Side-chain replacements in a minibinder against sirohydrochlorin cobaltochelatase

The target is a bacterial sirohydrochlorin cobaltochelatase: MDDAANHSPDRAGLILLAHGSRDPLWRQPIEAVHQLVQAMQPGLPCMCAYLDACAPDLPAAAQSLIAQGVKHLIVLPLFLGTGKHAREDIPRLLDELRRQHPGCQFDLQTAAGENPRVTSLLAQLAIEAAAGTEALKHTDFK

The starting design is a 72-residue minibinder with three helices: SMSPEEQLAVFRALARDGSLSEQVAAFLMASQLSQELMDEGPDENEELIEEADLIMWMALWRAGQKMEENNQ

A model of the two together, with the target as the first chain:
């Protein structure tokens, strides 16, 4: 029975993986996602991790959650566009982390920008903005 | 015509400080530029593509805040 296997309770944790910035202002959108996850699921261990420009990086975040007893790490790339890191570097980092932490399962999710639910949300945002404002007409009339 | 770097500088300012419509426009324009950079050479344009991603996040977050304020 799947419930019995899942009850073996490998504690799950979540890493929100993003591009960093030396300017804290530009990290705020990612930190807002983190805050909402914590509000919606207070018992879920969750950290932001950054590929560059600021701490923690992915290995440091993983080590921190594993030290808290996490046995199943879900890694969600919060990328809206895609680049070399999303295609090449993250799988390599995860393979190394799997070798370093054989007692922990690592599950890499599809990047946020490739999720159809995110695509639908962005389409709705664009439609609402166009319906609610005349500002774009000024750029059209040069 | 503007270079990709010059375009991103404009989109960055609009995402951070623009009106709701300017923030939505910055999101869409950064997304379009990112796709063009990917098509031209994702390895050569990696840093620009990553910057476009930060701009899209800022624009989305700022626009979302304004939409919540308007619904209050």
């Amino acid at each position: 029975m799947d419930d019995a296997a899942n009850h073996s309770p490998d504690r799950a944790g979540l890493i929100l993986l993003a591009h960093g910035s030396r300017d804290p202002l530009w990290r705020q959108p990612i930190e807002a996602v983190h805050q909402l996850v914590q509000a919606m699921q207070p018992g879920l261990p969750c950290m932001c991790a950054y590929l560059d420009a600021c701490a923690p990086d992915l290995p440091a975040a993983a080590q921190s959650l594993i030290a808290q007893g996490v046995k199943h790490l879900i890694v969600l790339p919060l990328f809206l566009g895609t680049g070399k890191h999303a295609r090449e570097d993250i799988p390599r980092l995860l393979d190394e982390l799997r070798r370093q932490h054989p007692g922990c399962q690592f599950d890499l999710q599809t990047a946020a920008g490739e999720n159809p639910r995110v695509t639908s949300l962005l389409a709705q945002l664009a439609i609402e903005a166009a319906a609610g404002t005349e500002a774009l007409k000024h750029t059209d009339f040069k | 015509s503007m270079s990709p770097e010059e375009q991103l500088a404009v989109f960055r300012a609009l995402a951070r400080d623009g009106s709701l419509s300017e923030q939505v426009a910055a999101f869409l324009m950064a997304s379009q530029l990112s796709q063009e950079l990917m098509d031209e050479g994702p390895d050569e344009n990696e840093e620009l593509i990553e910057e476009a991603d930060l701009i899209m996040w800022m624009a989305l977050w700022r626009a979302g805040q304004k939409m919540e304020e308007n619904n209050q």

The site on the target combines helices and loops. One helical stretch presents L25, W26, Q28, P29, I30, A32 and V33, and another presents L122, L125, E128 and A129. The loops contribute H19 to S21 and L78 to G83, followed by a polar helical patch of K84, H85, E88 and D89. The binder meets this surface mainly through its third helix.

All structures and outcomes here are computed, not measured: a change in binding means a change in how a structure prediction model rates the interface. Each variant is made from, and compared with, the best design so far, called the parent sequence.

We begin with D53N in the binder's third helix. The aspartate lies against target H19 and F79 and hydrogen bonds to the backbone of L80 and G81. The replacement is predicted to be deleterious, and the parent sequence stays. Asparagine keeps the hydrogen bonds and the H19 contact but loses F79. Elsewhere, binder E46 loses its hydrogen bond to target H85, while binder P42 gains contact with target K84. A plausible reason is that a charged carboxylate suits the loop's backbone NH groups better than a neutral amide does.

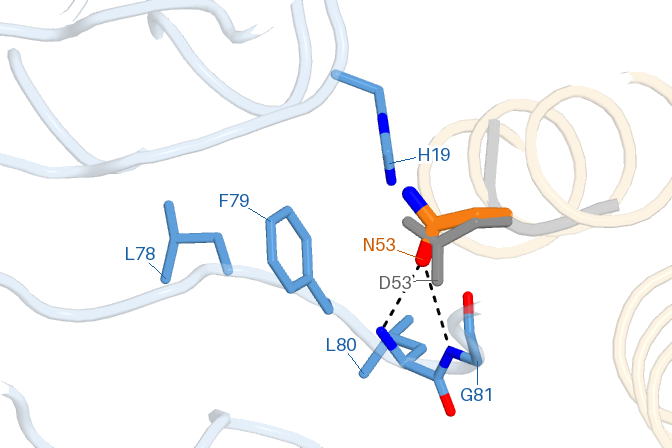
D53N, with the old side chain in gray, the new one in orange, and target H19, L78, F79, L80 and G81 in blue. The close-ups each come from a single predicted structure, whose polar contacts are dashed; a bond that most other predictions lack is treated as absent in the text.

The next variant pairs I49Y with W61I, both in the third helix. I49 only grazes target T82 and G83, whereas W61 rests on target Q28, P29 and A32. This variant comes out far behind in the prediction. The model cannot place the binder with confidence, so there are no new contacts to read. Crowding at position 49 and loss of the broad ring at 61 are both possible causes.

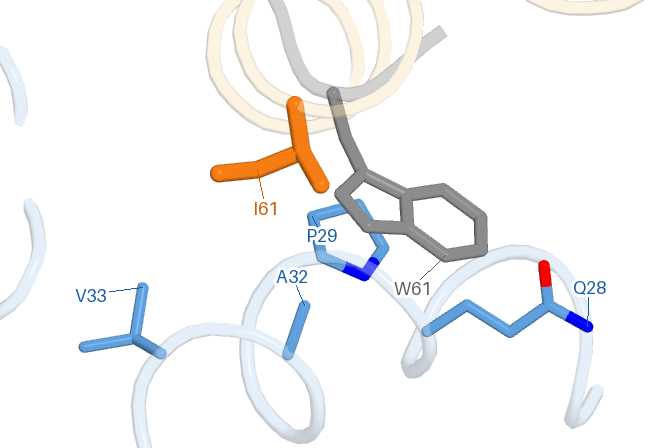
W61I beside target Q28, P29, A32 and V33.

Now take E50Q with W61K. Binder E50 touches target H19 and sits near the like charge of target D52, and W61 again starts against Q28, P29 and A32. The predicted effect is strongly negative, and no reliable bound arrangement emerges. A flexible, charged lysine is probably a poor cover for proline and alanine, but its effect cannot be separated from that of E50Q.

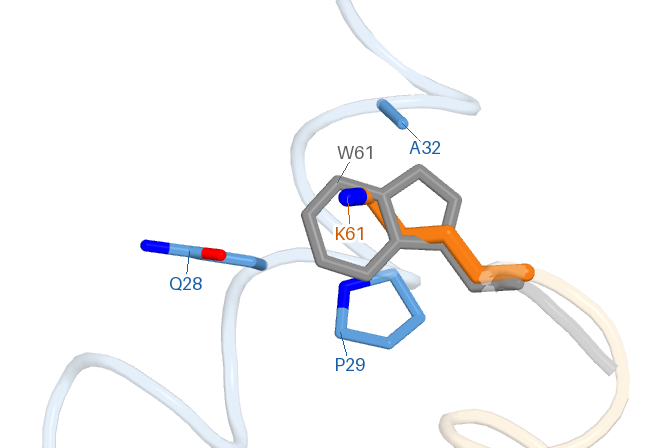
W61K beside target Q28, P29 and A32.

W61N on its own exchanges the ring over that same target patch for a small amide. The variant is expected to be a much weaker binder. Asparagine reaches only P29, giving up Q28 and A32. Here the loss belongs to position 61, and it suggests that a short polar side chain covers too little of the helix surface.

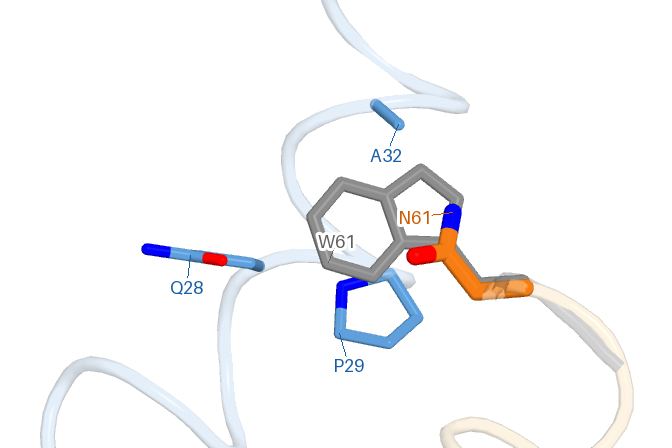
W61N with target Q28, P29 and A32.

Another variant combines Q23N and W61Y. Q23, in the binder's second helix, has no lasting contact with the target, while W61 covers Q28, P29 and A32. The pair comes out ahead in the prediction and becomes the parent sequence. N23 still makes no steady contact, and Y61 keeps the tryptophan's partners. A flat aromatic face therefore seems to suit this patch. Its location makes Y61 the likelier contributor, but neither replacement is tested alone, and the contacts do not explain an advantage over tryptophan.

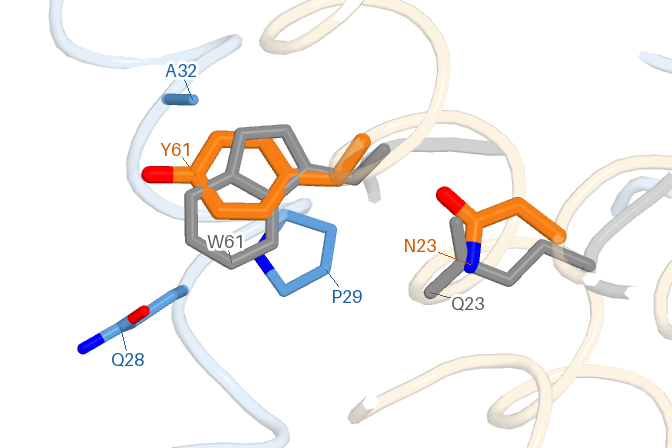
W61Y and Q23N, with target Q28, P29 and A32.

On this parent sequence, P42D is made together with D53M. P42, in a binder loop, brushes target H85, and D53 touches target H19 and F79 while bonding to the backbone of L80 and G81. The combination is expected to reduce affinity sharply and is dropped. The binder's placement is too uncertain to interpret. Methionine cannot reproduce the aspartate's hydrogen bonds, which is a reasonable explanation, although the loop replacement may also contribute.

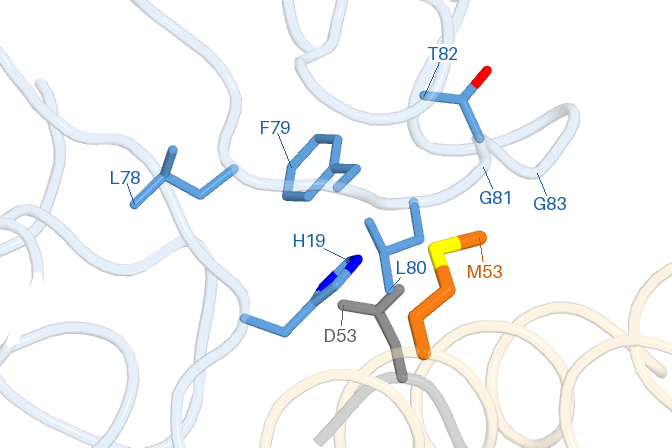
D53M near target H19 and the loop from L78 to G83.

L54N alters a third-helix leucine that leans on target H19. It is predicted to be strongly deleterious. The asparagine forms a hydrogen bond to the backbone of target G20 but no longer lies against H19. A polar group must shed water to enter an interface, and the new bond probably repays neither that cost nor the lost nonpolar contact.

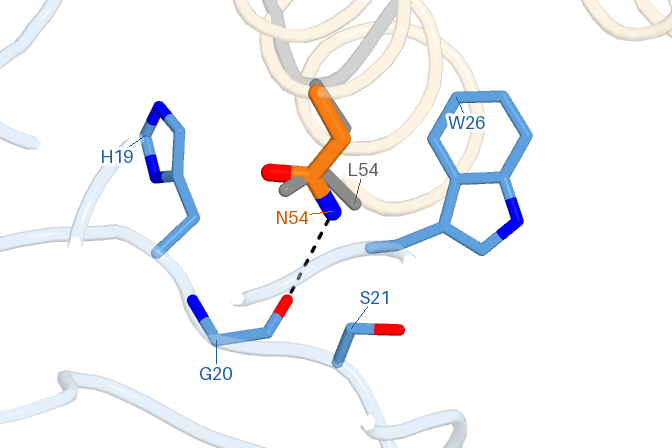
L54N among target H19, G20, S21 and W26.

Consider E50A, which shortens the binder glutamate lying against target H19 and near target D52. The predicted effect is positive, and E50A joins Q23N and W61Y in the parent sequence. Alanine still touches H19 but puts no negative charge beside D52. Relief of that repulsion by a small, nonpolar, helix-favoring residue is the likely benefit. The predicted gain comes even though binder D43 loses its contact and hydrogen bond with target H85 and now sits near the like charge of target E88.

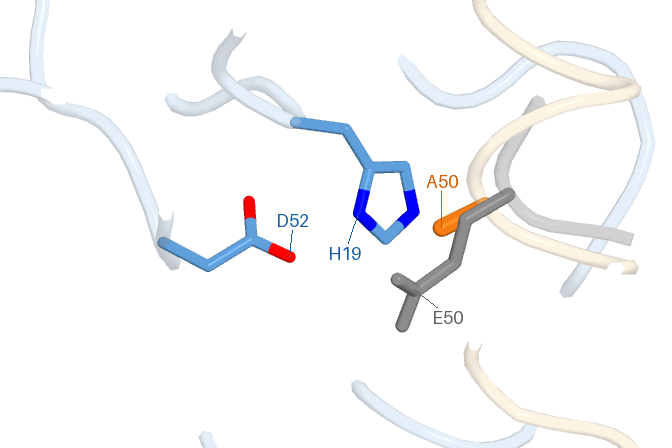
E50A with target H19 and D52.

V10I and A13E change the binder's first helix, at positions with no steady target contact. Together they are predicted to be neutral, and they are not kept. Neither new side chain engages the target, which probably explains the result. Binder F27 picks up a contact with target L80, to no evident advantage.

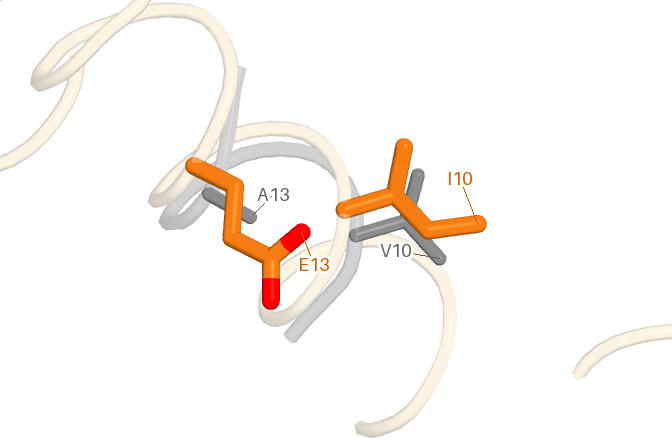
V10I and A13E, with no target residue near enough to be drawn.

Next comes P42K with A50S. In the current parent sequence, P42 rests against target K84 and A50 against target H19. The variant falls far behind in the prediction. Serine keeps the H19 contact, while lysine finds no steady partner. Contacts also disappear between binder L20 and target A129, binder M38 and target K84, and binder W57 and target V33. Such scattered losses suggest that the binder sits differently, though this pair alone cannot say which replacement is responsible.

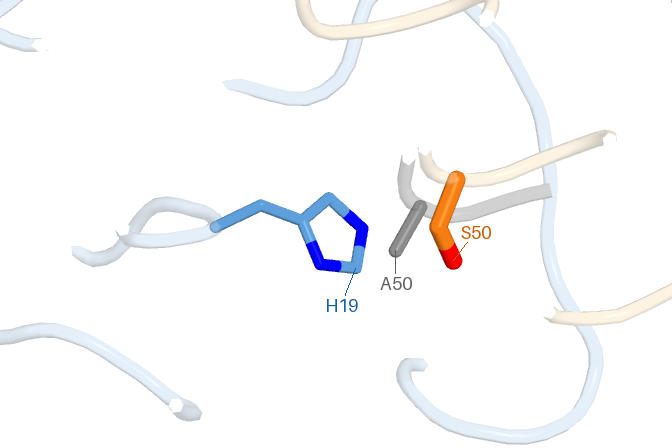
A50S next to target H19.

S31E puts a charge on the binder's second helix, where the serine has no consistent target partner. Predicted affinity is essentially unchanged, so the parent sequence stands. The glutamate has no consistent partner either, and presumably stays in solvent. The contact between binder F27 and target L80 appears again, still without a clear benefit.

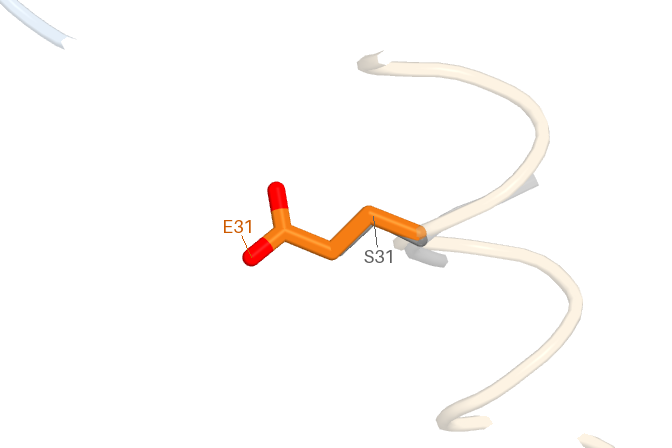
S31E, with no target residue close enough to show.

D43E and L54M are both conservative replacements. Binder D43 lies in the loop near target E88, and L54 touches target H19. The variant is expected to be a weaker binder and is set aside. E43 has no steady target contact, M54 meets target W26 in place of H19, and binder M38 and P42 both lose target K84. As with L54N, a setback accompanies loss of the H19 contact. Leucine's branched shape may fit best here, but D43E could share the responsibility.

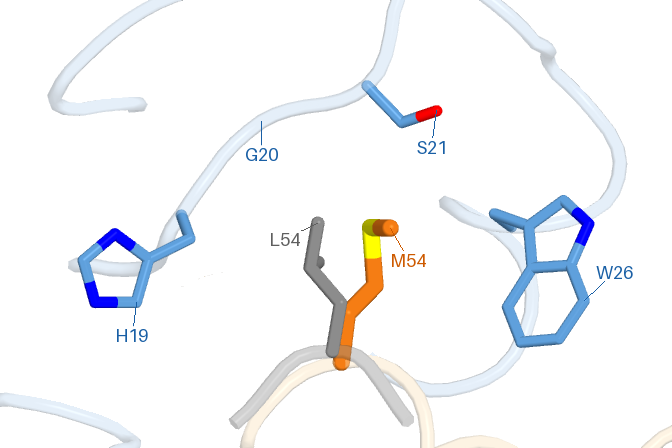
L54M among target H19, G20, S21 and W26.

W57F exchanges one aromatic residue for another in the third helix. W57 nestles among target P29, I30, V33, L78 and L80 and hydrogen bonds to the backbone of L78. The replacement is expected to reduce affinity greatly. Phenylalanine keeps most of those neighbors but loses V33 and the hydrogen bond. Binder R16 also loses target W26, and binder M38 and P42 lose target K84, although binder L60 gains target L125. The pocket appears to need the size of the indole ring, its NH donor, or both.

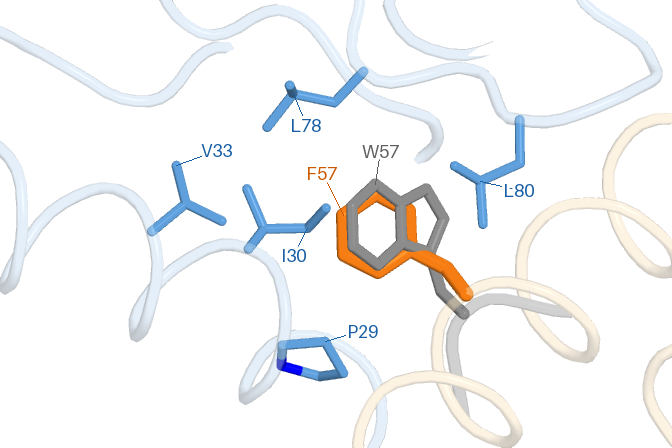
W57F surrounded by target P29, I30, V33, L78 and L80.

In another variant, D53L accompanies M58F. D53 is the aspartate bonded to the backbone of target L80 and G81, and binder M58 lies across target L25, W26 and P29. The predicted effect is large and negative, with no trustworthy placement of the binder. Leucine's side chain cannot accept hydrogen bonds, so the result fits the other replacements of D53. A rigid ring at position 58 might also fit badly, but that is not tested separately.

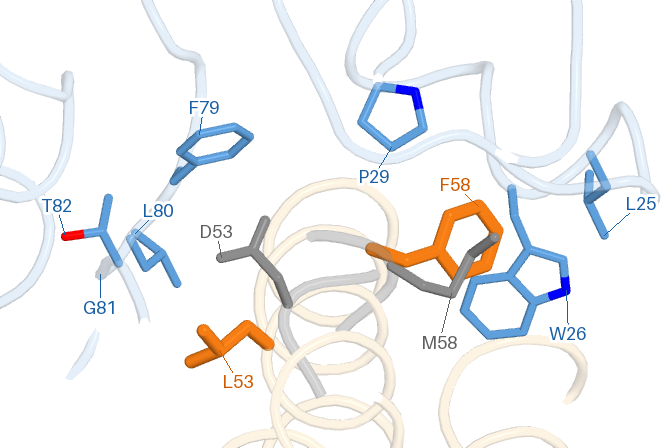
D53L and M58F, with target L25, W26, P29 and F79 to T82.

P42K is now made alone, replacing the loop proline that touches target K84. It comes out level in the prediction and is not adopted. The lysine has no steady target contact, and binder D43 is no longer close to target E88. This result points to A50S, alone or in combination with the lysine, as the source of the earlier pair's large loss. Serine's hydroxyl may be poorly accommodated beside target H19, or serine may support the helix less well than alanine.

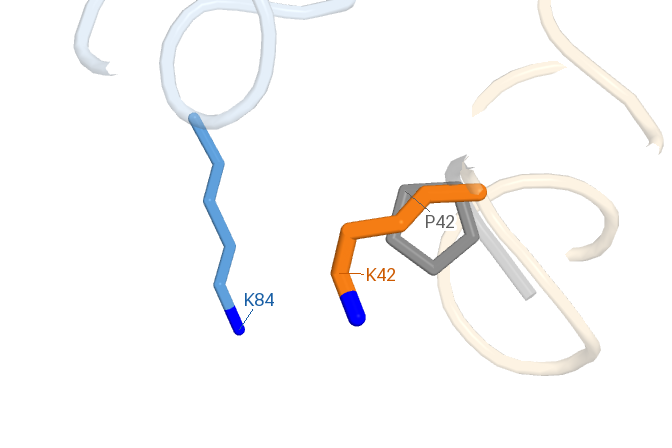
P42K next to target K84.

P42D and E46Q change that same proline beside K84 and a third-helix glutamate that touches target H85 near the like charge of target D89. The pair is predicted to be neutral, leaving the parent sequence in place. Q46 keeps the H85 contact, adds a hydrogen bond to it and removes the repulsion with D89, while binder D43 is no longer near target E88. However, D42 has no steady partner, and binder M38 loses target K84. Gains and losses may cancel, or this polar edge may simply matter little.

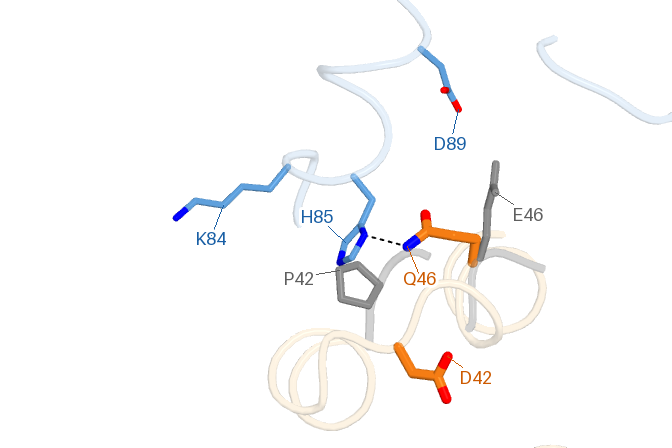
E46Q and P42D, with target K84, H85 and D89.

The best design overall carries Q23N, E50A and W61Y, and it comes out far ahead of the starting design in the prediction: SMSPEEQLAVFRALARDGSLSENVAAFLMASQLSQELMDEGPDENEELIAEADLIMWMALYRAGQKMEENNQ

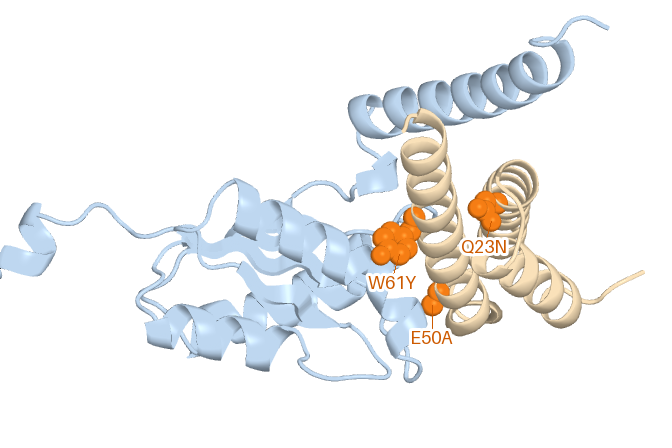
The whole final complex, with the target in pale blue, the binder in pale orange and the side chains that differ from the start as orange spheres.

The predictions favor an interface carried by the binder's third helix. Position 57 wants tryptophan, which fills a hydrophobic pocket and bonds to the backbone of target L78. Position 53 wants aspartate against the backbone of target L80 and G81. Position 61 wants an aromatic ring over target Q28, P29 and A32, with tyrosine in the best design. Beside target H19, the preference is for nonpolar side chains, leucine at 54 and alanine at 50. Binder R12, R16 and M58 add contacts around target L25 and W26, and binder F27, L60 and M67 meet the helix bearing target L122 and L125, although no variant isolates their contributions.

The predictions argue against shrinking W57, removing the carboxylate at 53, or putting a small polar residue at 54 or 61. They also disfavor glutamate at 50, near target D52, and probably serine there as well. Positions 10, 13, 31, 42 and 46 can accept some change, but show no predicted gain from it. On this target, an added hydrogen bond is not expected to be worth the loss of a well-fitted nonpolar contact.